# Interface mutations in a minibinder against a DUF4625 protein

The target was a bacterial DUF4625 domain-containing protein, and the sequence used may represent one domain of it. Its site combined β-strands with neighbouring loops and presented both hydrophobic and polar groups to an 88-residue minibinder. All structures and binding outcomes described here were predicted by computation, and none came from an experiment.

Target sequence: MKRLLYLLFALPLFLASCSDDDDLPSFQLQVDMKGQTEITDKGVIVVPQGTPFTIESIQAVNPSVKDLTIGGATYYWDYVFQGSTLVAPFGMKFNTENLPLGSHLLQIYMPIFAVNYSPAEAVASYTIRIVEPLEEGAPEPDTPASQTVTPSIGSK

Starting binder sequence: GEIEDSEYYFDAKDHNLVFEVKVDGEEYVVLLDLNDGSLDLYPADDVDDIDEDDLIDVINAVEDILRRMGLRVKIEKGEDGKLYLYLQ

The two are predicted to dock like this:
Amino acid sequence: MKRLLYLLFALPLFLASCSDDDDLPSFQLQVDMKGQTEITDKGVIVVPQGTPFTIESIQAVNPSVKDLTIGGATYYWDYVFQGSTLVAPFGMKFNTENLPLGSHLLQIYMPIFAVNYSPAEAVASYTIRIVEPLEEGAPEPDTPASQTVTPSIGSK
Amino acid sequence: GEIEDSEYYFDAKDHNLVFEVKVDGEEYVVLLDLNDGSLDLYPADDVDDIDEDDLIDVINAVEDILRRMGLRVKIEKGEDGKLYLYLQ
Repeated sequence: MKRLLYLLFALPLFLASCSDDDDLPSFQLQVDMKGQTEITDKGVIVVPQGTPFTIESIQAVNPSVKDLTIGGATYYWDYVFQGSTLVAPFGMKFNTENLPLGSHLLQIYMPIFAVNYSPAEAVASYTIRIVEPLEEGAPEPDTPASQTVTPSIGSK
Repeated sequence: GEIEDSEYYFDAKDHNLVFEVKVDGEEYVVLLDLNDGSLDLYPADDVDDIDEDDLIDVINAVEDILRRMGLRVKIEKGEDGKLYLYLQ
């Protein structure tokens, strides 16, 4: 109930996806990324302006049902559509050269399928802080980081 | 043609989305392989054997279903008689 309240206004198409089973599957997302110099204690991802930022992969982990499947990922940066991916690893690369310094919002929308469940929508969100560019000649960050997050989920 | 019915379901065994579209009394099935993004269309392996108006309706129905899931894709006929899916 709590998770569904804030999704009610975003999911007008739920009326077209009828099922006898209104339960939502549970799971976490393992999100692998590269290009950040830091992930803060509050989960803010710090990326120098001009450094490419990449979501390398998204996987469902700890699913309540073993057939749980991510059916794609659609990316929004500051509420602007960036693209969709249909197959694993569902990743996307972002150019940060012309982004203003400061906070930005990355949202990832993923249809979720599982046997005996209506289609669901999972949303993962990150605050990206764009900071001053690296010094000229500095090596770009290339150490991957992995984050495990619980997505917001609702019926689709 | 005119779309009379469109629906889909998830096939966990084969890792497919299965789209069923009925146009002018003819039933078409499109399989989307979630592993590699490939499309298969039945009853014909060569989409040039399908009435063009029906094919357009089938493509539009599948694109509309995927778009309602939040997946922005375009499906086009290739010169080889197969359907191809492109990300927007």

In the starting model, binder Tyr8 lay against target Pro119, and binder Phe10 against target Thr69, Phe113 and Ala114. Binder Ala12, His15 and Leu17 met target Asp67, Thr69 and Phe113, respectively. The binder segment from Arg68 to Arg72 contacted target Gly72, Phe81, Pro111 and Phe113 and formed backbone hydrogen bonds to Thr74, Ser84 and Lys156. Binder Leu32, Leu85, Leu87 and Gln88 together covered target Phe81 and Ser84 to Leu86. Each variant was built on the running best, initially this design, and compared with it.

## The binder's strands

The L32F variant ranked worse than the starting design. Binder Leu32, in the third strand, had rested against target Leu86, whereas phenylalanine only grazed it. Binder Leu71 and Val73 gained contact with Leu86, which suggested that the larger ring rearranged the local packing without improving it.

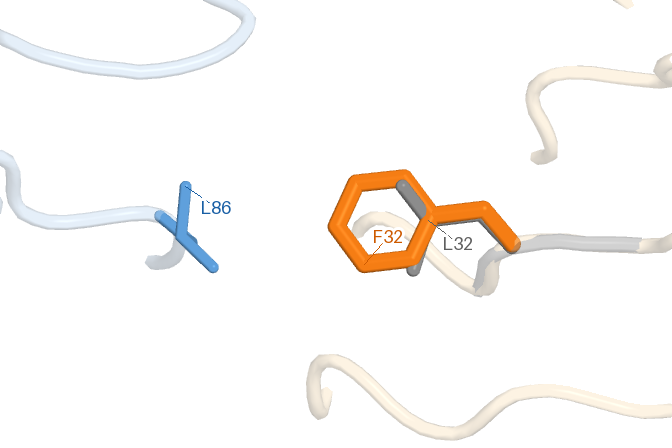
L32F beside target Leu86, with the old binder laid onto the new pose, the old side chain gray, the new one orange and the target residue blue. Here and below, any dashes link polar atoms that lie close in one sampled model; a bond that most other predictions lack is treated as absent in the text.

F10Y left predicted binding essentially unchanged and was not kept. In the first strand, tyrosine met target Thr69, Phe113 and Ala114 just as phenylalanine had. The shared ring probably supplied the packing, with little added by the hydroxyl.

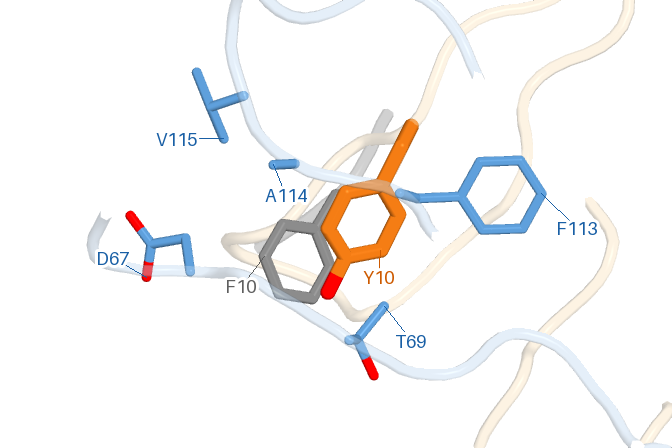
F10Y with target Asp67, Thr69, Phe113, Ala114 and Val115.

With L87V, predicted affinity increased, and the variant became the running best. Leucine in the sixth strand had contacted target Ser84 and Thr85, and valine retained only Ser84. However, binder Gln88 gained a backbone-to-backbone hydrogen bond with Ser84, and binder Phe10 reached target Val115. The shorter, β-branched side chain, well suited to strands, may have let the two backbones approach more closely.

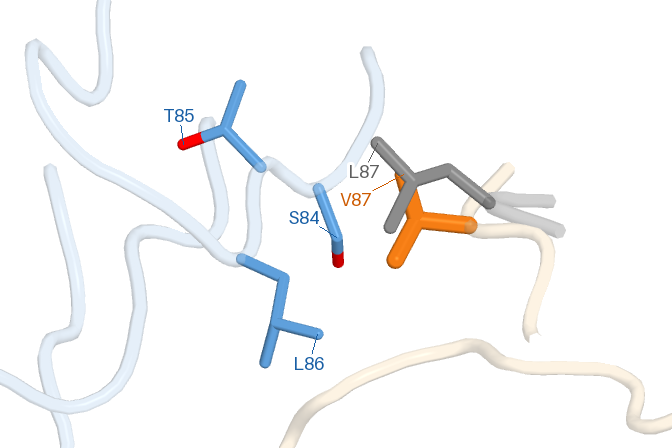
L87V with target Ser84, Thr85 and Leu86, the old binder superposed on the new pose.

S6V scored level with the running best and was set aside. Neither serine nor valine at this first-strand position made a lasting contact with the target, so the added hydrophobic surface apparently found no partner.

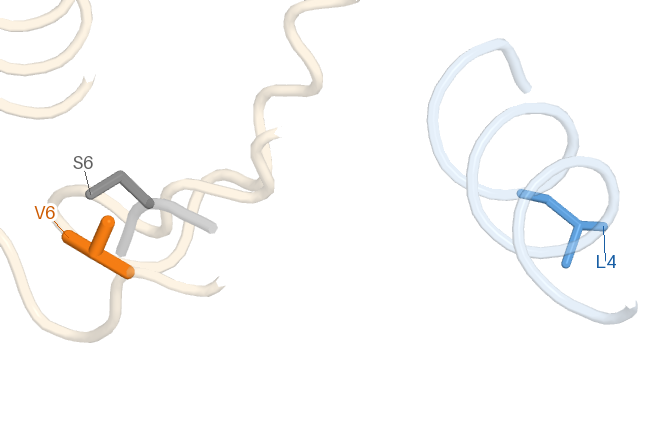
S6V with target Leu4.

## The helix and the surrounding sheet

The variant combining F19N, E20D and M69Q ranked far worse, and its position on the target could not be predicted reliably. In the running best, Met69 of the binder helix lay against target Phe113, while second-strand Phe19 and Glu20 had no persistent target contacts. A polar glutamine may have suited the aromatic patch poorly, or losing Phe19 may have disturbed the binder's fold, but the effects could not be separated.

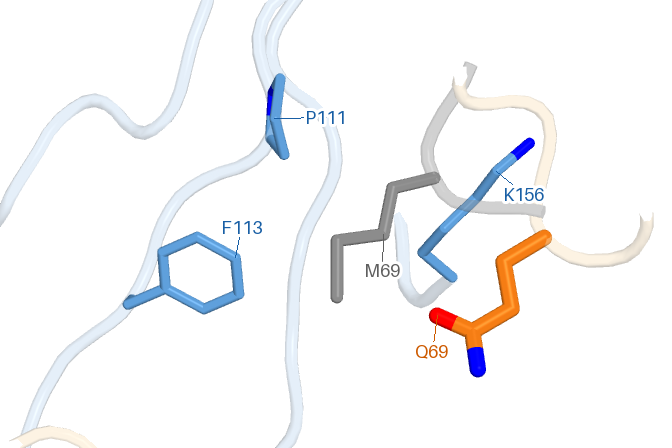
M69Q with target Pro111, Phe113 and Lys156, the variant superposed on the earlier design's pose.

Together, N60D, R68E and L85I improved predicted binding, and all three were carried forward. In the helix, position 60 still had no stable target contact, while Glu68 formed a backbone hydrogen bond to target Lys156, which Arg68 had only brushed in the running best. Sixth-strand Ile85 preserved the contact with target Leu86. Binder Met69 also regained target Pro111, and binder Val87 added target Thr85 and Leu86. Removing a positive charge near lysine and adding β-branching in a strand were both plausible benefits, but no single mutation could be credited.

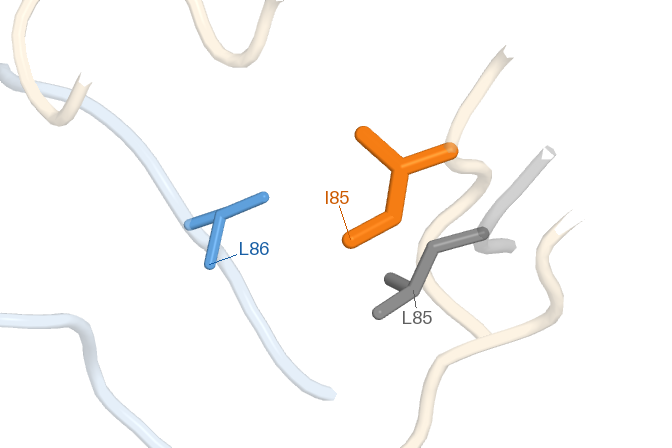
L85I with target Leu86.

On this new background, S6V again ranked about the same and was not retained. Binder position 6 still formed no consistent target contact with either side chain.

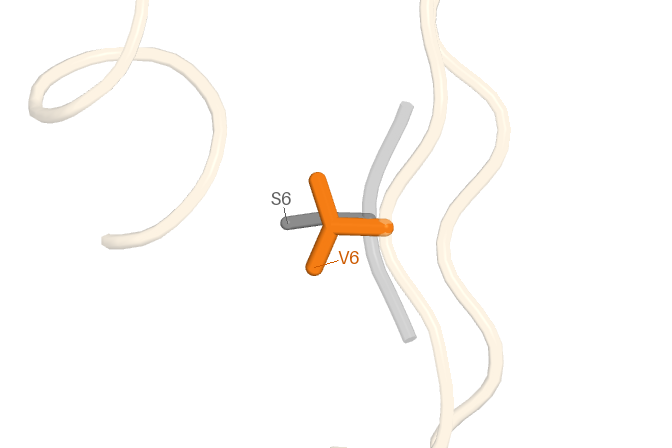
S6V, with the old binder superposed on the new pose and no target residue near enough to draw.

The I85N variant was expected to be a weaker binder. Asparagine still touched target Leu86, but a polar amide was probably a poorer partner for it than isoleucine. Binder Tyr8 also lost target Pro119, binder Val87 lost target Leu86, and the hydrogen bond from binder Gln88 to target Ser84 disappeared. A new contact between binder Leu34 and target Thr69 evidently did not compensate.

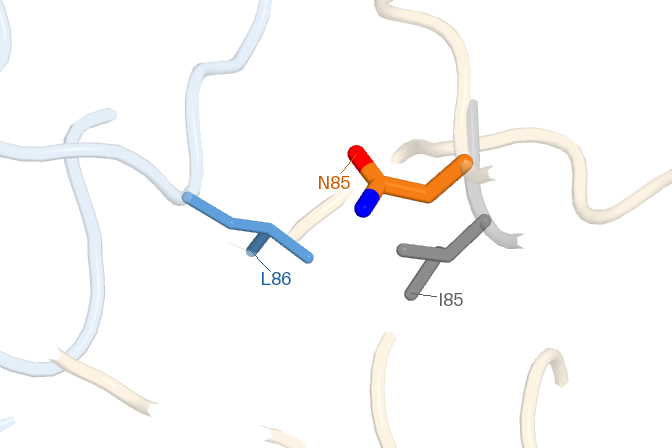
I85N with target Leu86.

Predicted affinity decreased with F10L, L17I and R72Q. Binder Leu10 kept target Thr69, Phe113 and Ala114 but no longer reached Val115. Second-strand Ile17 still met target Phe113, and loop residue Gln72 preserved arginine's contact with target Phe81 and its backbone hydrogen bond to Ser84. Elsewhere, binder His15 lost target Thr69 and binder Val87 lost target Thr85. The missing ring at position 10 was a possible cause, although it was not tested alone.

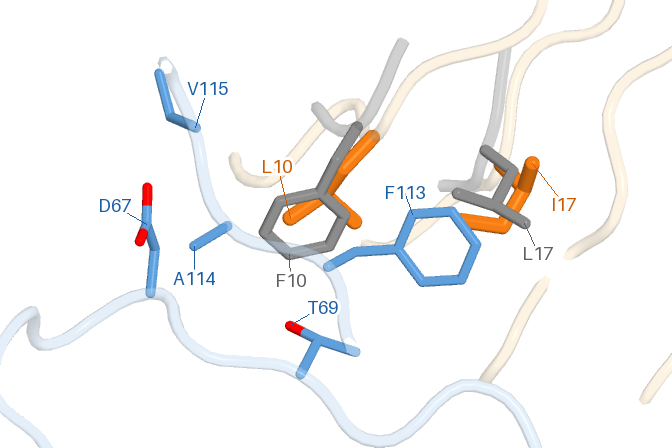
F10L and L17I with target Asp67, Thr69, Phe113, Ala114 and Val115.

L41R made no appreciable difference to predicted binding and was not adopted. Neither side chain at this fourth-strand position engaged the target, which probably explained why a new charge was tolerated.

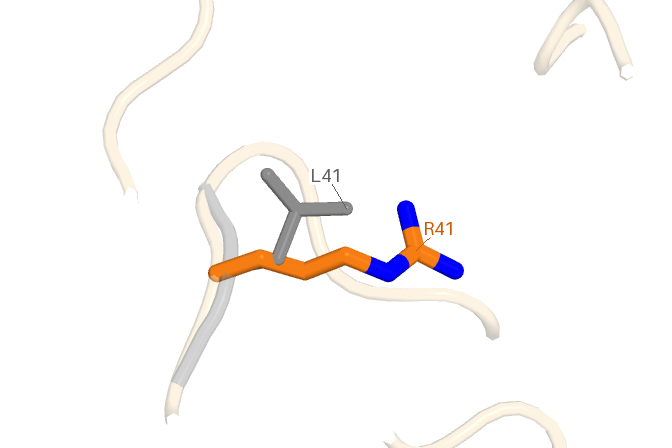
L41R, with the old binder superposed on the new pose and no target residue within drawing range.

E68W ranked alongside the running best, which therefore kept glutamate. Tryptophan maintained the backbone hydrogen bond to target Lys156 and added packing against Lys156 and Pro119, while binder Met69 lost target Pro111. These changes may have offset one another.

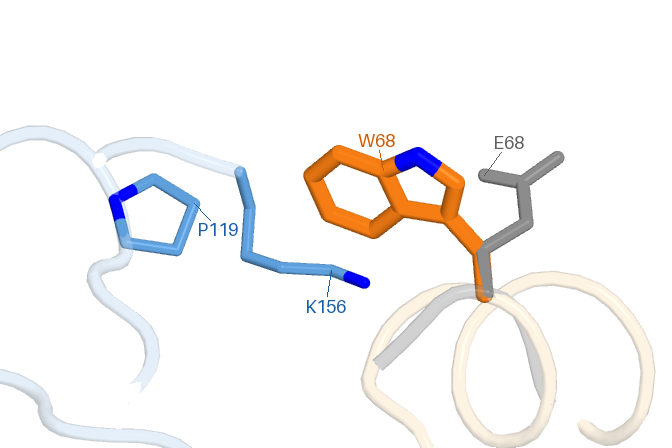
E68W with target Pro119 and Lys156, the old binder superposed on the new pose.

## The binder's loops and adjoining residues

A variant carrying L34A, R72Q and Q88E scored far below the running best and yielded no dependable model of the complex. Beforehand, binder Leu34 had lightly touched target Thr69, Gly71, Leu86, Val87 and Phe113. Binder Arg72 had rested on target Phe81, and both it and the terminal Gln88 had formed backbone hydrogen bonds to target Ser84. This variant alone could not show which loop mutation mattered.

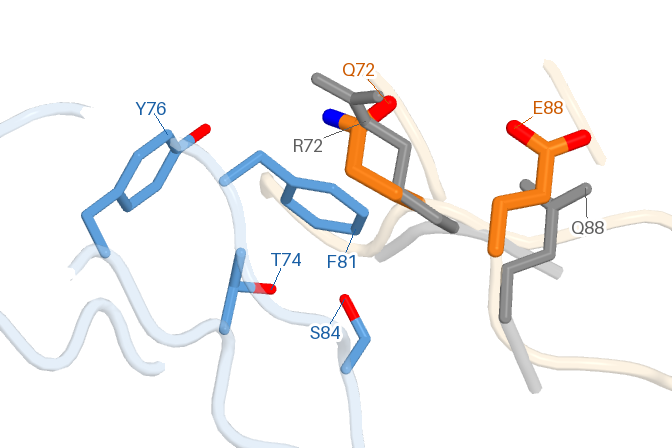
R72Q and Q88E with target Thr74, Tyr76, Phe81 and Ser84.

Combining F10L, A12S and L32F sharply reduced predicted binding and left the binder's placement uncertain. Binder Phe10 had covered target Thr69 and Phe113 to Val115, and loop residue Ala12 had met target Asp67. Binder Leu32 no longer held a stable target contact in the running best. F10L and L32F had each appeared in a lower-ranking variant, so their effects may have compounded, while the contribution of A12S remained unknown.

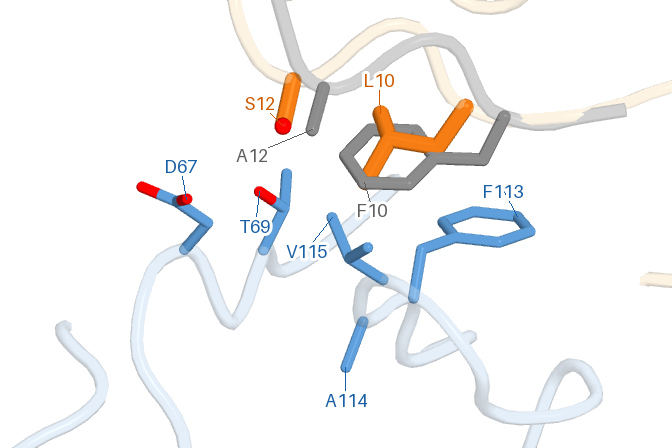
F10L and A12S with target Asp67, Thr69, Phe113, Ala114 and Val115.

L34A by itself ranked far worse, with no reliable bound arrangement. This mutation could therefore have accounted for the result of the earlier triple variant containing it. Leucine's glancing contacts with target Thr69, Gly71, Leu86, Val87 and Phe113 did not readily explain so large an effect. It may have filled space between the target's loops or supported the binder's own loop in a way that alanine could not.

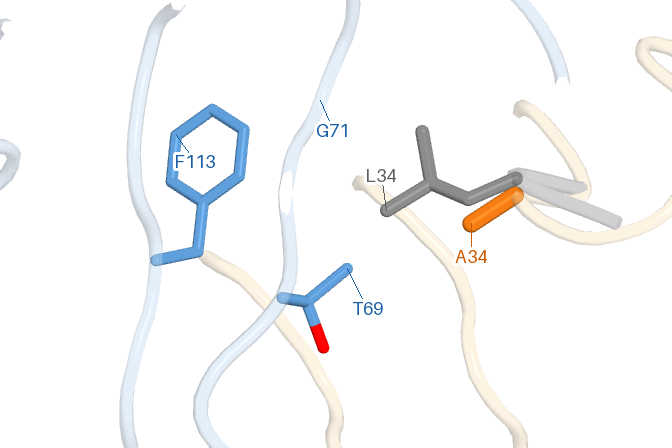
L34A with target Thr69, Gly71 and Phe113, the variant superposed on the earlier design's pose.

N35D scored above the running best and replaced it. Both asparagine and aspartate in this binder loop only skimmed target Val87, but binder His15 gained a hydrogen bond to target Thr69. The benefit may thus have been indirect, since the contact at position 35 did not explain it.

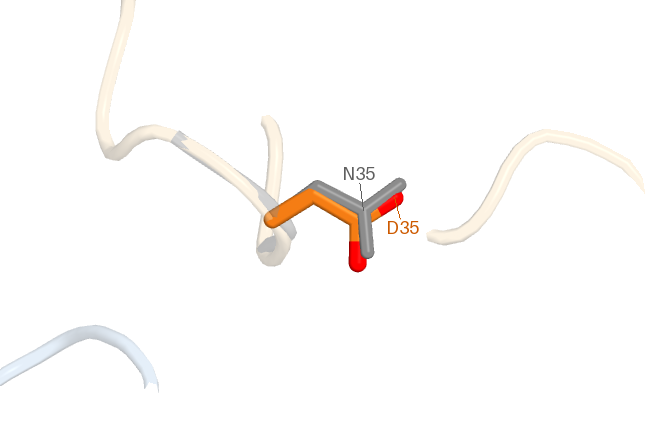
N35D, with no target residue close enough to draw.

## The whole interface

The best design overall carried N35D, N60D, R68E, L85I and L87V. It ranked far better than the starting design, and its interface was predicted with confidence.

Final binder sequence: GEIEDSEYYFDAKDHNLVFEVKVDGEEYVVLLDLDDGSLDLYPADDVDDIDEDDLIDVIDAVEDILREMGLRVKIEKGEDGKLYIYVQ

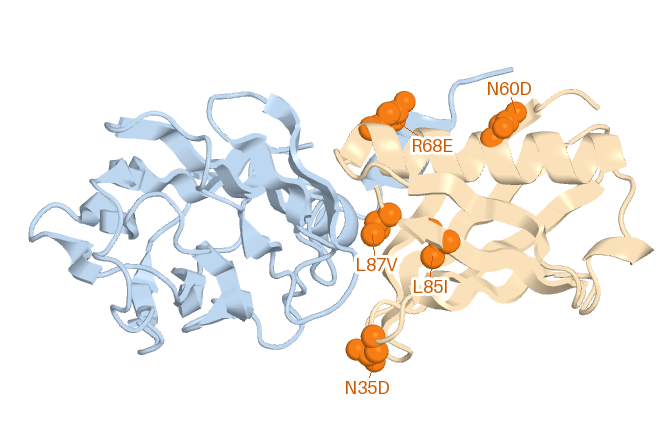
The final complex, with the target pale blue, the binder pale orange and side chains that differ from the start shown as orange spheres.

The predictions favored hydrophobic cover for two target patches. Around target Phe113, it came from binder Tyr8, Phe10, Leu17 and Met69, with either phenylalanine or tyrosine serving at position 10. Around target Leu86, it came from binder Leu71, Val73, Ile85 and Val87, with an aliphatic side chain preferred at 85 and valine preferred to leucine at 87. Between these patches, the models favored leucine at binder position 34 and aspartate at 35, despite their light contacts.

The favored interface also included hydrogen bonds from binder His15 to target Thr69 and, through the backbone, from binder Glu68 to target Lys156, Gly70 to Thr74, and Arg72 and Gln88 to Ser84. Binder position 68 accepted glutamate or tryptophan, and the mutations tried at 6 and 41 offered no gain. The predictions argued against alanine at 34 most strongly among single mutations, and also against phenylalanine at 32 and asparagine at 85. Losing the ring at 10 or placing polar residues at 19 and 69 appeared risky as well, although that evidence came only from combined mutations.